# Shaping a minibinder against XapR

A loop tryptophan, with a proline beside it, is the most distinctive residue of this site on XapR, a DNA-binding transcriptional activator from Escherichia coli. Nearby lie a helix bearing alanine and methionine side chains and a stretch of more polar loop. The binder is a helical protein of 92 residues. All structures here are computed, and every verdict on binding is a prediction drawn from scoring a modeled interface, not a measurement.

Target sequence: MPGSGEWRQNHRTGFTSLRLHESAFLVAMPEEHHLSSFSTVPLEALRDEYFVTMPPVYTDWDFLQRVCQQVGFSPVVIREVNEPQTVLAMVSMGIGITLIADSYAQMNWPGVIFRPLKQRIPADLYCL

Starting binder sequence: QSDFEILEELLAEIFELYEKARKESPPDEARKLLRKLRRRIDALEAMLDEIRYEAENGDDESDPRLKVMIDEYREVLRAMKPRIKRMLRELQ

This is the structural model for those sequences.
Amino acid sequence: MPGSGEWRQNHRTGFTSLRLHESAFLVAMPEEHHLSSFSTVPLEALRDEYFVTMPPVYTDWDFLQRVCQQVGFSPVVIREVNEPQTVLAMVSMGIGITLIADSYAQMNWPGVIFRPLKQRIPADLYCL
Amino acid sequence: QSDFEILEELLAEIFELYEKARKESPPDEARKLLRKLRRRIDALEAMLDEIRYEAENGDDESDPRLKVMIDEYREVLRAMKPRIKRMLRELQ
């Protein structure tokens, strides 16, 4: 099992001492978005993008906003929706992009691609 | 299978069809897919309208999250319709 202090398997209810998978935020964008040319997207490259977000139960947006501010920008949120599938649907239609935990990339929503960030931002479930 | 799961699957199927239509090269096949897509959207909208009516006018204790989800799905479908119209126009 990867990570320090981890020796229990299949647990997501534990604390940071047990991590079965190191989750990170990905950029979700339409397949033909100009940032798709990056294999790994620098966080500062998102500065001029419009964001669709979710409530804190799915995404700690306050945390993500602070991380963006550390590299010199405040993300412009144009829509907040309540379900992960709705966020990805809007991304697929080109309404905006989002930062989303890699576990949600497993939905494989049609018309959406996912890219890692150059600056790894942890998305571990202990924030929930 | 809950209403939430059924509605989620139906929305995903609409987006699968939307992407297939966007990528279809022969214009006749793309038009067929877009017309099928419009029928699927109309059917889902009718289903959402019926569920909303029952929640507003019945004695059942519907989950408030379901109403919010219905409203979001209606907004998504509403945003997709002009994209479909534009695509059909471009295939003429």

Initially, binder helix 1 lies across the target's W109 and P110, while helix 3 runs from the target's N82 and E83 toward its M93. Each candidate is made from, and compared with, the best design so far, called the reference. Mutations are carried forward only when a candidate replaces that reference.

## F15->V and R65->H

With F15->V and R65->H, the first candidate is far inferior by the score. Binder F15, on helix 1, touches target A89, S92, M93, W109 and P110; the smaller valine no longer reaches S92 or M93. On helix 3, histidine replaces a salt bridge to target E83 with a hydrogen bond. Binder V76 gains contact with target M90, while binder A79 loses M93. Either mutation could be responsible.

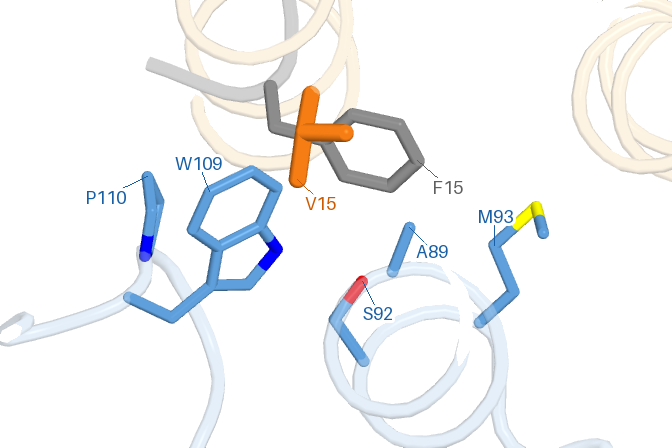
F15->V beside target A89, S92, M93, W109 and P110, with the old side chain gray, the new one orange and target residues blue. In every panel, a dashed line is a polar contact in that particular model; the discussion ignores those that don't recur across predictions.

## F15->I and R22->H

The pair F15->I and R22->H comes out far behind in the prediction. Binder R22, on helix 1, has no stable target contact in the reference, and the candidate cannot be placed reliably. Branched isoleucine may fit poorly where the flat ring lies, though its effect is not isolated.

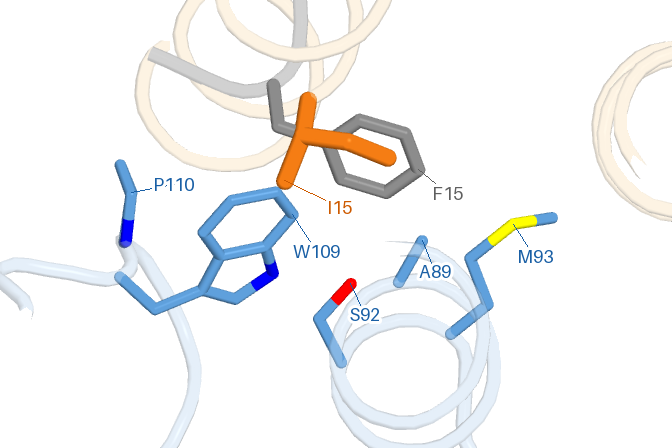
F15->I with target A89, S92, M93, W109 and P110.

## Y73->F

Y73->F, on helix 3, is inferior by the score. The tyrosine rests against target Q85 and hydrogen-bonds to it, whereas phenylalanine only grazes target T86. Binder E8 picks up a hydrogen bond to Q85, apparently without compensating. Since the mutation removes only a hydroxyl, that polar group seems useful here.

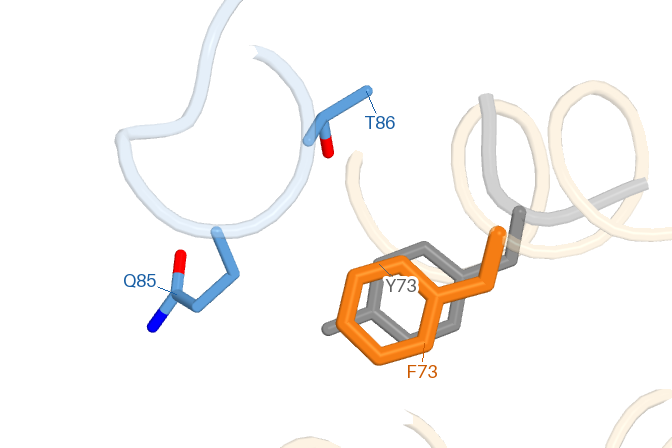
Y73->F near target Q85 and T86.

## L11->K and F15->Y

Combining L11->K with F15->Y puts the candidate far behind in the prediction, with no dependable binding geometry. Binder L11 and F15 both lie against target W109 in the reference. One mutation brings a charge to this largely nonpolar surface and the other a hydroxyl, and either might be hard to bury.

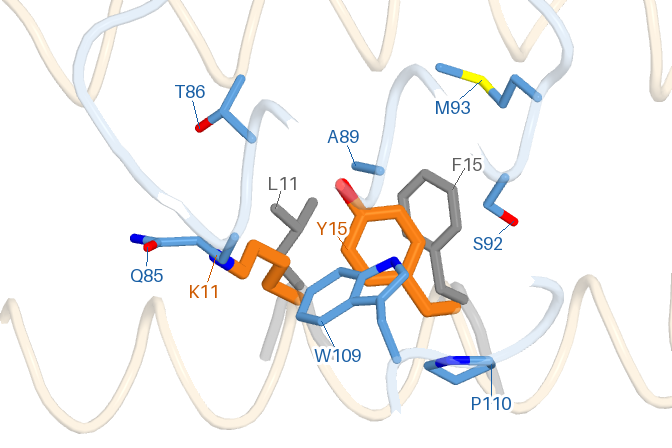
F15->Y and L11->K, laid onto the reference pose, with target Q85, T86, A89, S92, M93, W109 and P110.

## E19->L

The candidate bearing E19->L is superior by the score. On helix 1, the glutamate touches target P110 and G111 but also sits close to the like charge of target E31. Leucine keeps the loop contacts, probably relieving repulsion while offering proline a more suitable nonpolar neighbor. This candidate becomes the reference.

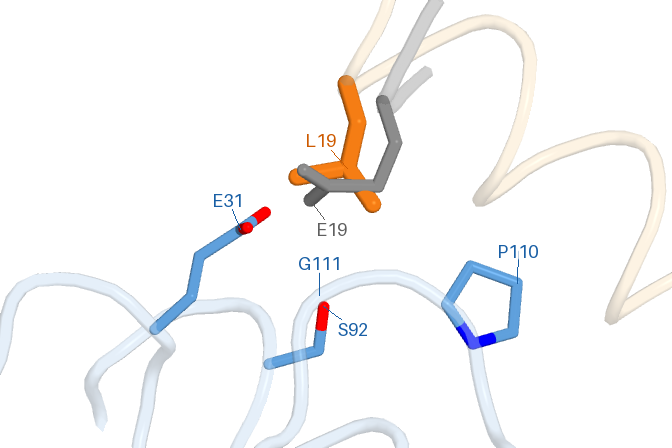
E19->L among target E31, S92, P110 and G111.

## A12->F and R22->K

Together, A12->F and R22->K come out ahead in the prediction. Binder A12, on helix 1, touches only target W109, while phenylalanine covers P110 as well. R22, which in this reference forms a salt bridge with target E32, gives way to a lysine with no lasting contact. Binder Y18 also gains contact with target M93. Broader aromatic packing is a plausible cause, but neither mutation is tested alone. Both join L19 in the new reference.

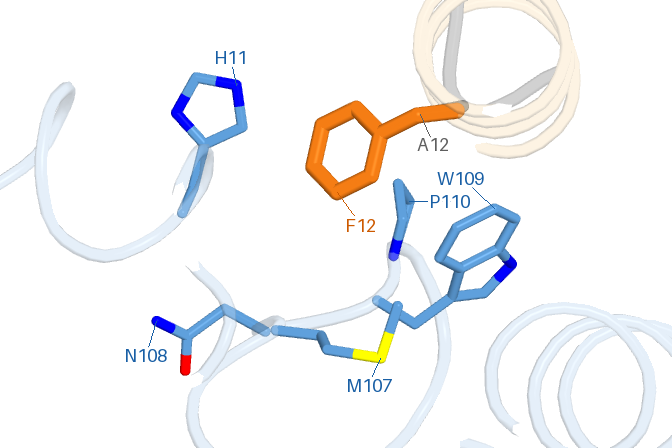
A12->F with target H11, M107, N108, W109 and P110.

## F15->K

On its own, F15->K is far inferior by the score. The binder loses the ring that spans the target's helix and tryptophan loop, and no convincing pose emerges. A flexible, charged side chain probably cannot replace that broad nonpolar surface.

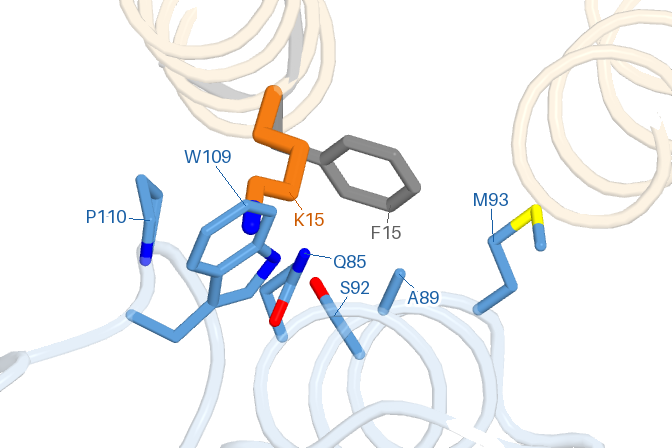
F15->K, laid onto the reference pose, with target Q85, A89, S92, M93, W109 and P110.

## E16->Q and Y73->F

E16->Q with Y73->F falls behind in the prediction. Glutamine, on helix 1, touches target P110 as glutamate does. This time F73 stays against target Q85, but again lacks the hydrogen bond, and binder Y18 loses target M93. The result is consistent with the earlier cost of removing the hydroxyl.

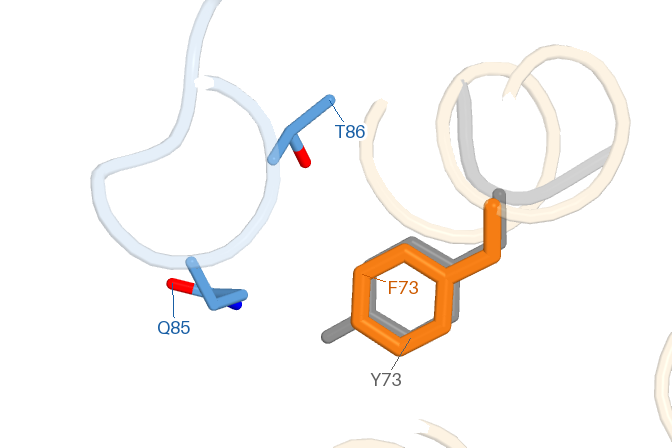
Y73->F alongside target Q85 and T86.

## E16->Q and R83->Q

Pairing E16->Q with R83->Q leaves the score about level, and the reference stands. Binder Q16 still meets target P110. On helix 3, binder Q83 preserves arginine's hydrogen bond to the backbone of target M93 but gives up its packing there. Binder E75 gains a salt bridge with target R79. Neither original charge appears essential.

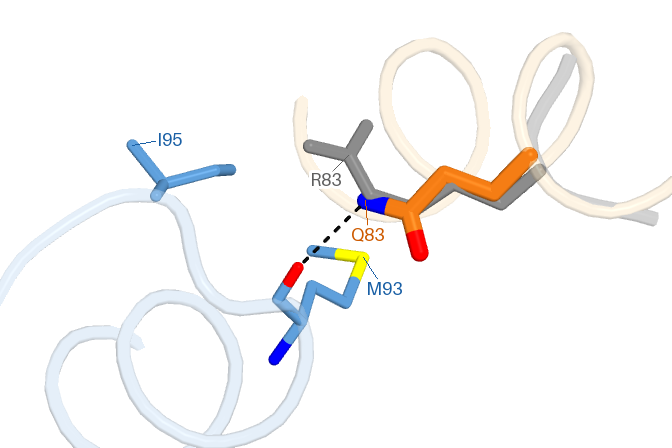
R83->Q near target M93 and I95.

## R65->K and M80->F

The prediction places R65->K with M80->F far behind. On helix 3, lysine retains the salt bridge to target E83, and phenylalanine touches target M93 as methionine does. Binder Y18 loses M93, while binder E75 pairs with target R79. These modest shifts do not explain so large a decline.

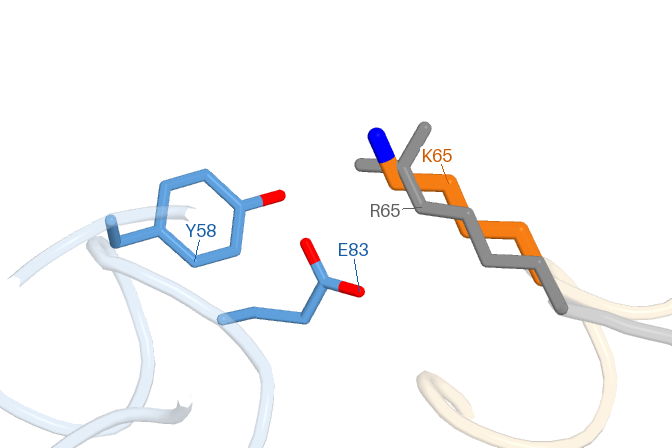
R65->K with target Y58 and E83.

## F15->M and M80->A

By the score, F15->M with M80->A is far inferior. Binder M15 keeps target A89, M93 and W109 but misses S92 and P110, and binder A80 scarcely reaches M93. Binder R65 loses its salt bridge and binder A79 its M93 contact. New contacts, from binder V76 to target T86 and M90 and from binder R83 to target I95, apparently fail to compensate. Thinner packing at either mutated position could contribute.

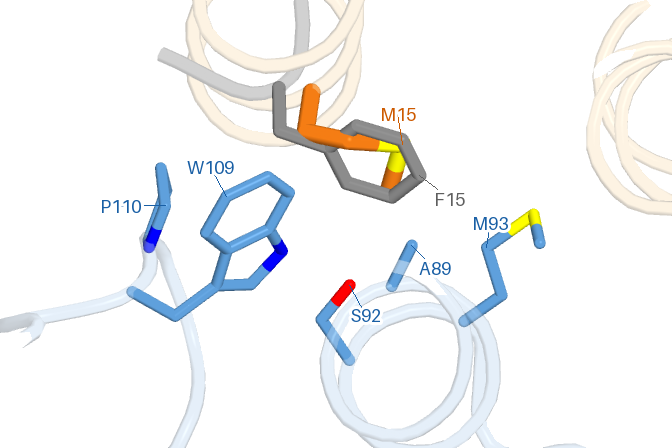
F15->M with target A89, S92, M93, W109 and P110.

## E72->L

E72->L comes out far behind in the prediction. This helix 3 glutamate nestles against target V81, N82 and T86, hydrogen-bonding to the backbone of N82 and E83 and to the side chains of N82 and T86. Leucine cannot accept hydrogen bonds through its side chain, which likely explains why no reliable pose is found.

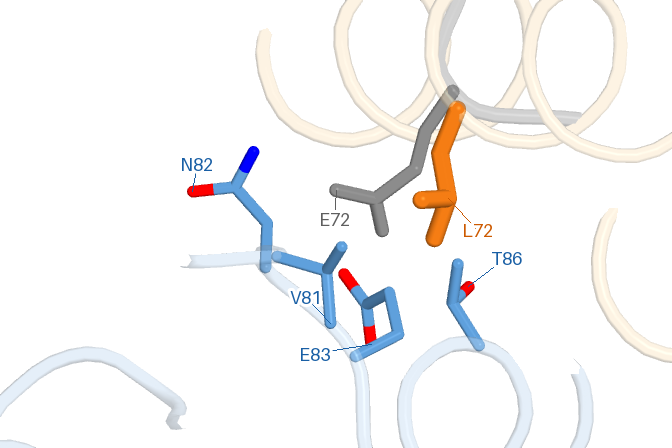
E72->L, laid onto the reference pose, with target V81, N82, E83 and T86.

## E16->Q

Taken alone, E16->Q is roughly tied with the reference by the score. Both side chains touch target P110, so the charge seems dispensable. This also points to Y73->F as the costly member of their earlier pairing.

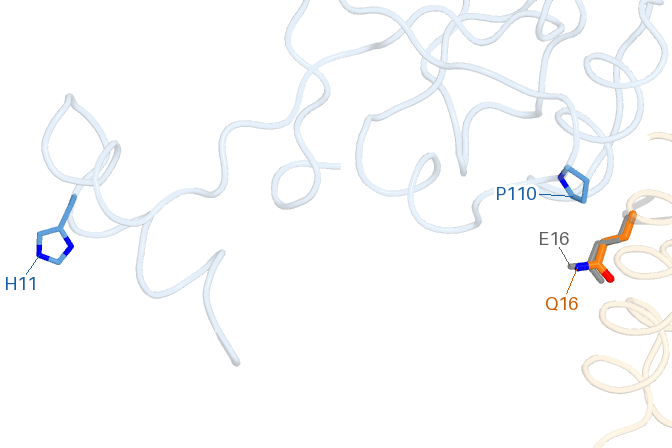
E16->Q near target H11 and P110.

## E16->V

With E16->V, the prediction is essentially unchanged. Valine maintains the contact with target P110 despite being shorter and nonpolar, suggesting that this binder position asks little of its side chain.

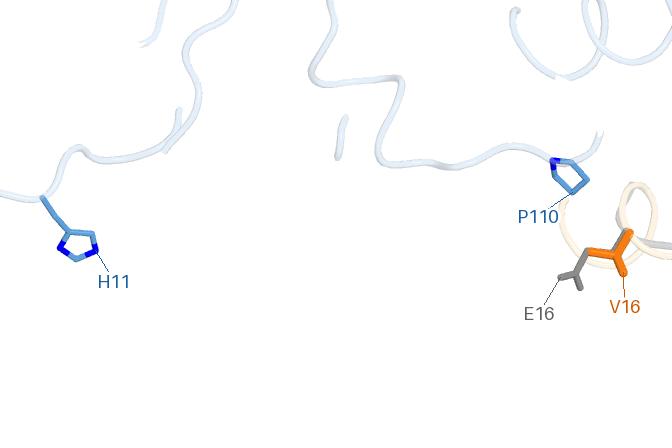
E16->V beside target H11 and P110.

## R83->Q

The single mutation R83->Q scores on a par with the reference. Glutamine again keeps the hydrogen bond to the backbone of target M93 and loses the packing. A neutral donor appears sufficient here.

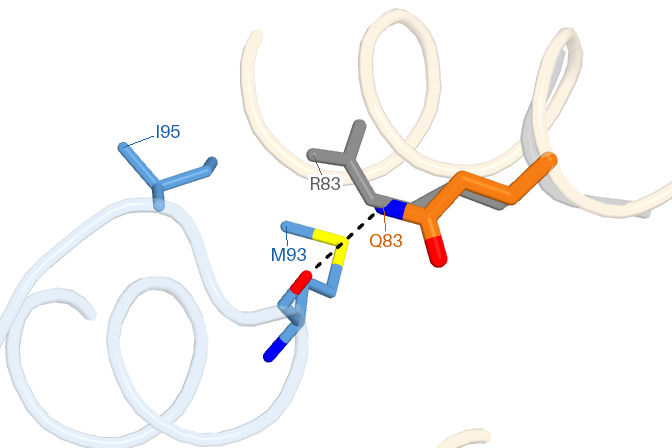
R83->Q with target M93 and I95.

## V68->T

V68->T comes out neither ahead nor behind in the prediction. On helix 3, threonine rests against target N82 just as valine does. Their similar shapes probably account for this, and the added hydroxyl makes no new hydrogen bond to the target.

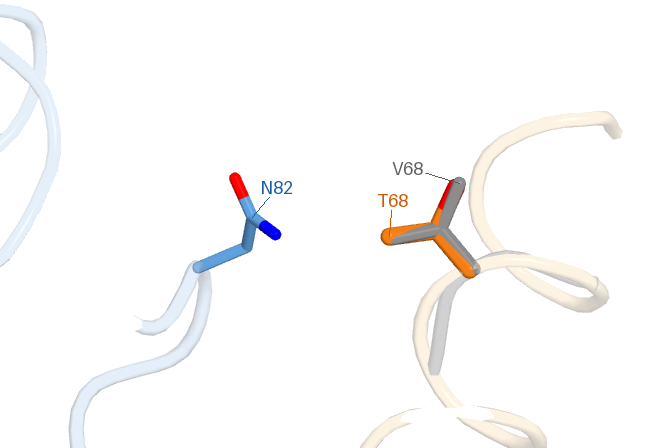
V68->T next to target N82.

## F12->R and E72->K

A candidate carrying F12->R and E72->K is far inferior by the score and yields no trustworthy pose. Arginine replaces the ring lying on target W109 and P110. Lysine puts a hydrogen-bond donor where glutamate acts as an acceptor for the target's N82, E83 and T86. Either could disrupt the interface.

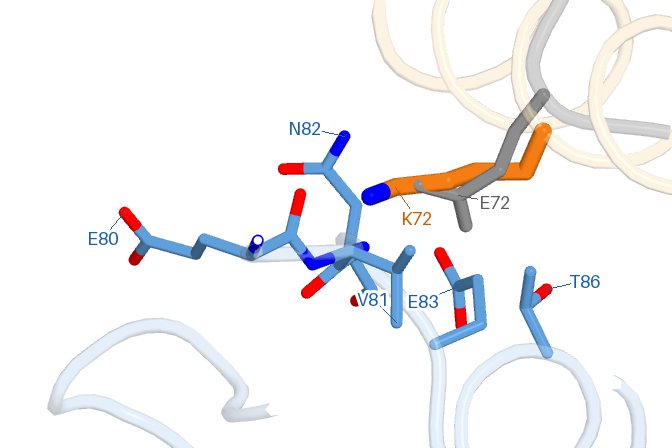
E72->K, laid onto the reference pose, with target E80, V81, N82, E83 and T86.

## L11->E and R65->K

L11->E with R65->K lands far behind in the prediction, its placement uncertain. Glutamate introduces a charge where leucine meets target W109, and lysine shortens the partner of target E83. Each earlier candidate with a charge at binder position 11 or lysine at 65 also fared poorly, so the blame cannot be assigned.

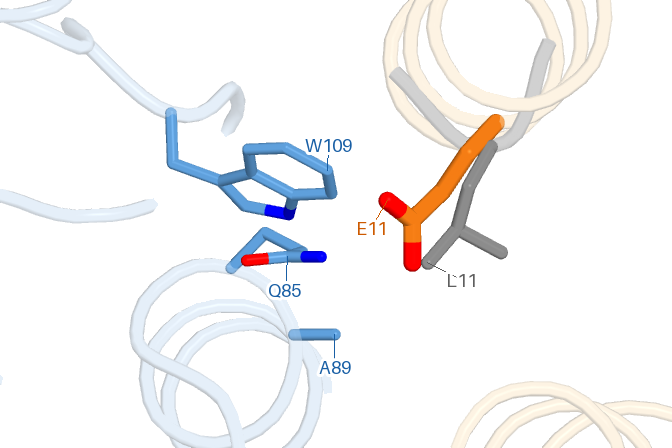
L11->E, laid onto the reference pose, with target Q85, A89 and W109.

## E72->R

Alone, E72->R is far inferior by the score, and no settled pose results. Arginine is polar but cannot take over glutamate's role as an acceptor around target N82 and T86. As with leucine and lysine, losing that hydrogen-bond network is the likely explanation.

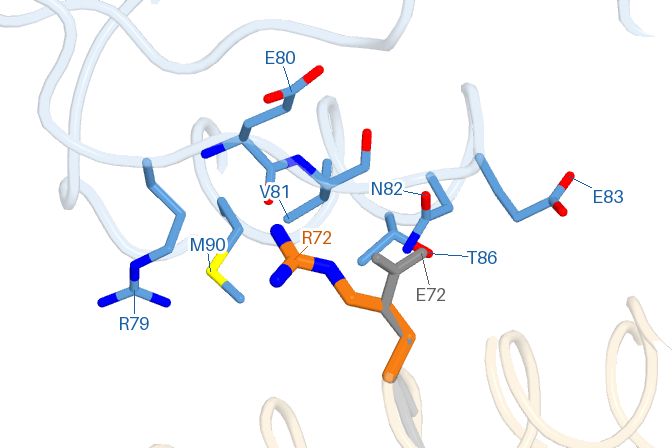
E72->R, laid onto the reference pose, with target R79, E80, V81, N82, E83, T86 and M90.

## The resulting design and what the target favors

The best design carries A12->F, E19->L and R22->K. It comes out far ahead of the starting binder in the prediction, with a confidently modeled interface.

Final binder sequence: QSDFEILEELLFEIFELYLKAKKESPPDEARKLLRKLRRRIDALEAMLDEIRYEAENGDDESDPRLKVMIDEYREVLRAMKPRIKRMLRELQ

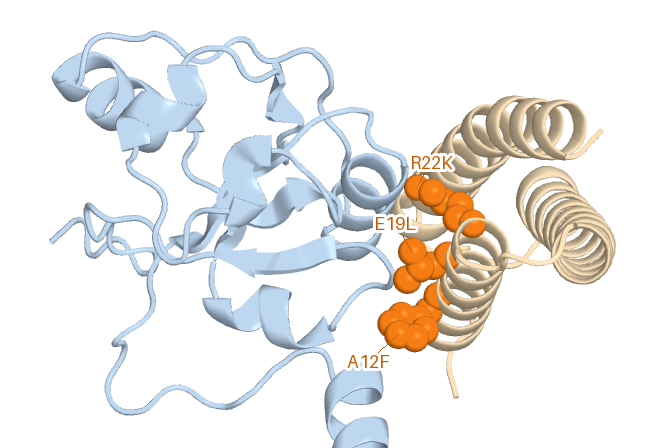
The final complex, with the target pale blue, the binder pale orange and side chains that differ from the start as orange spheres.

On binder helix 1, the predictions favor nonpolar side chains around the target's W109 and P110. F15 appears central, reaching from that loop to target A89, S92 and M93; every candidate replacing it falls far behind, although only lysine is tested alone. Leucine is preferred to glutamate at binder position 19, near target E31. L11 and F12 complete the nonpolar patch, with support only from paired mutations.

On helix 3, the predictions favor specific polar groups: the carboxylate of E72 for the target's N82, E83 and T86, and the hydroxyl of Y73 for its Q85. Binder R65, opposite target E83, and M80, against target M93, are prudent to retain, though neither is changed in isolation. There is more freedom at binder position 16, which tolerates glutamine or valine, at 68, which tolerates threonine, and at 83, which tolerates glutamine.

The predictions argue against shrinking or charging the side chains that cover the target's tryptophan, placing an acid at binder position 19, removing the hydroxyl at 73, and putting a nonpolar or positive side chain at 72.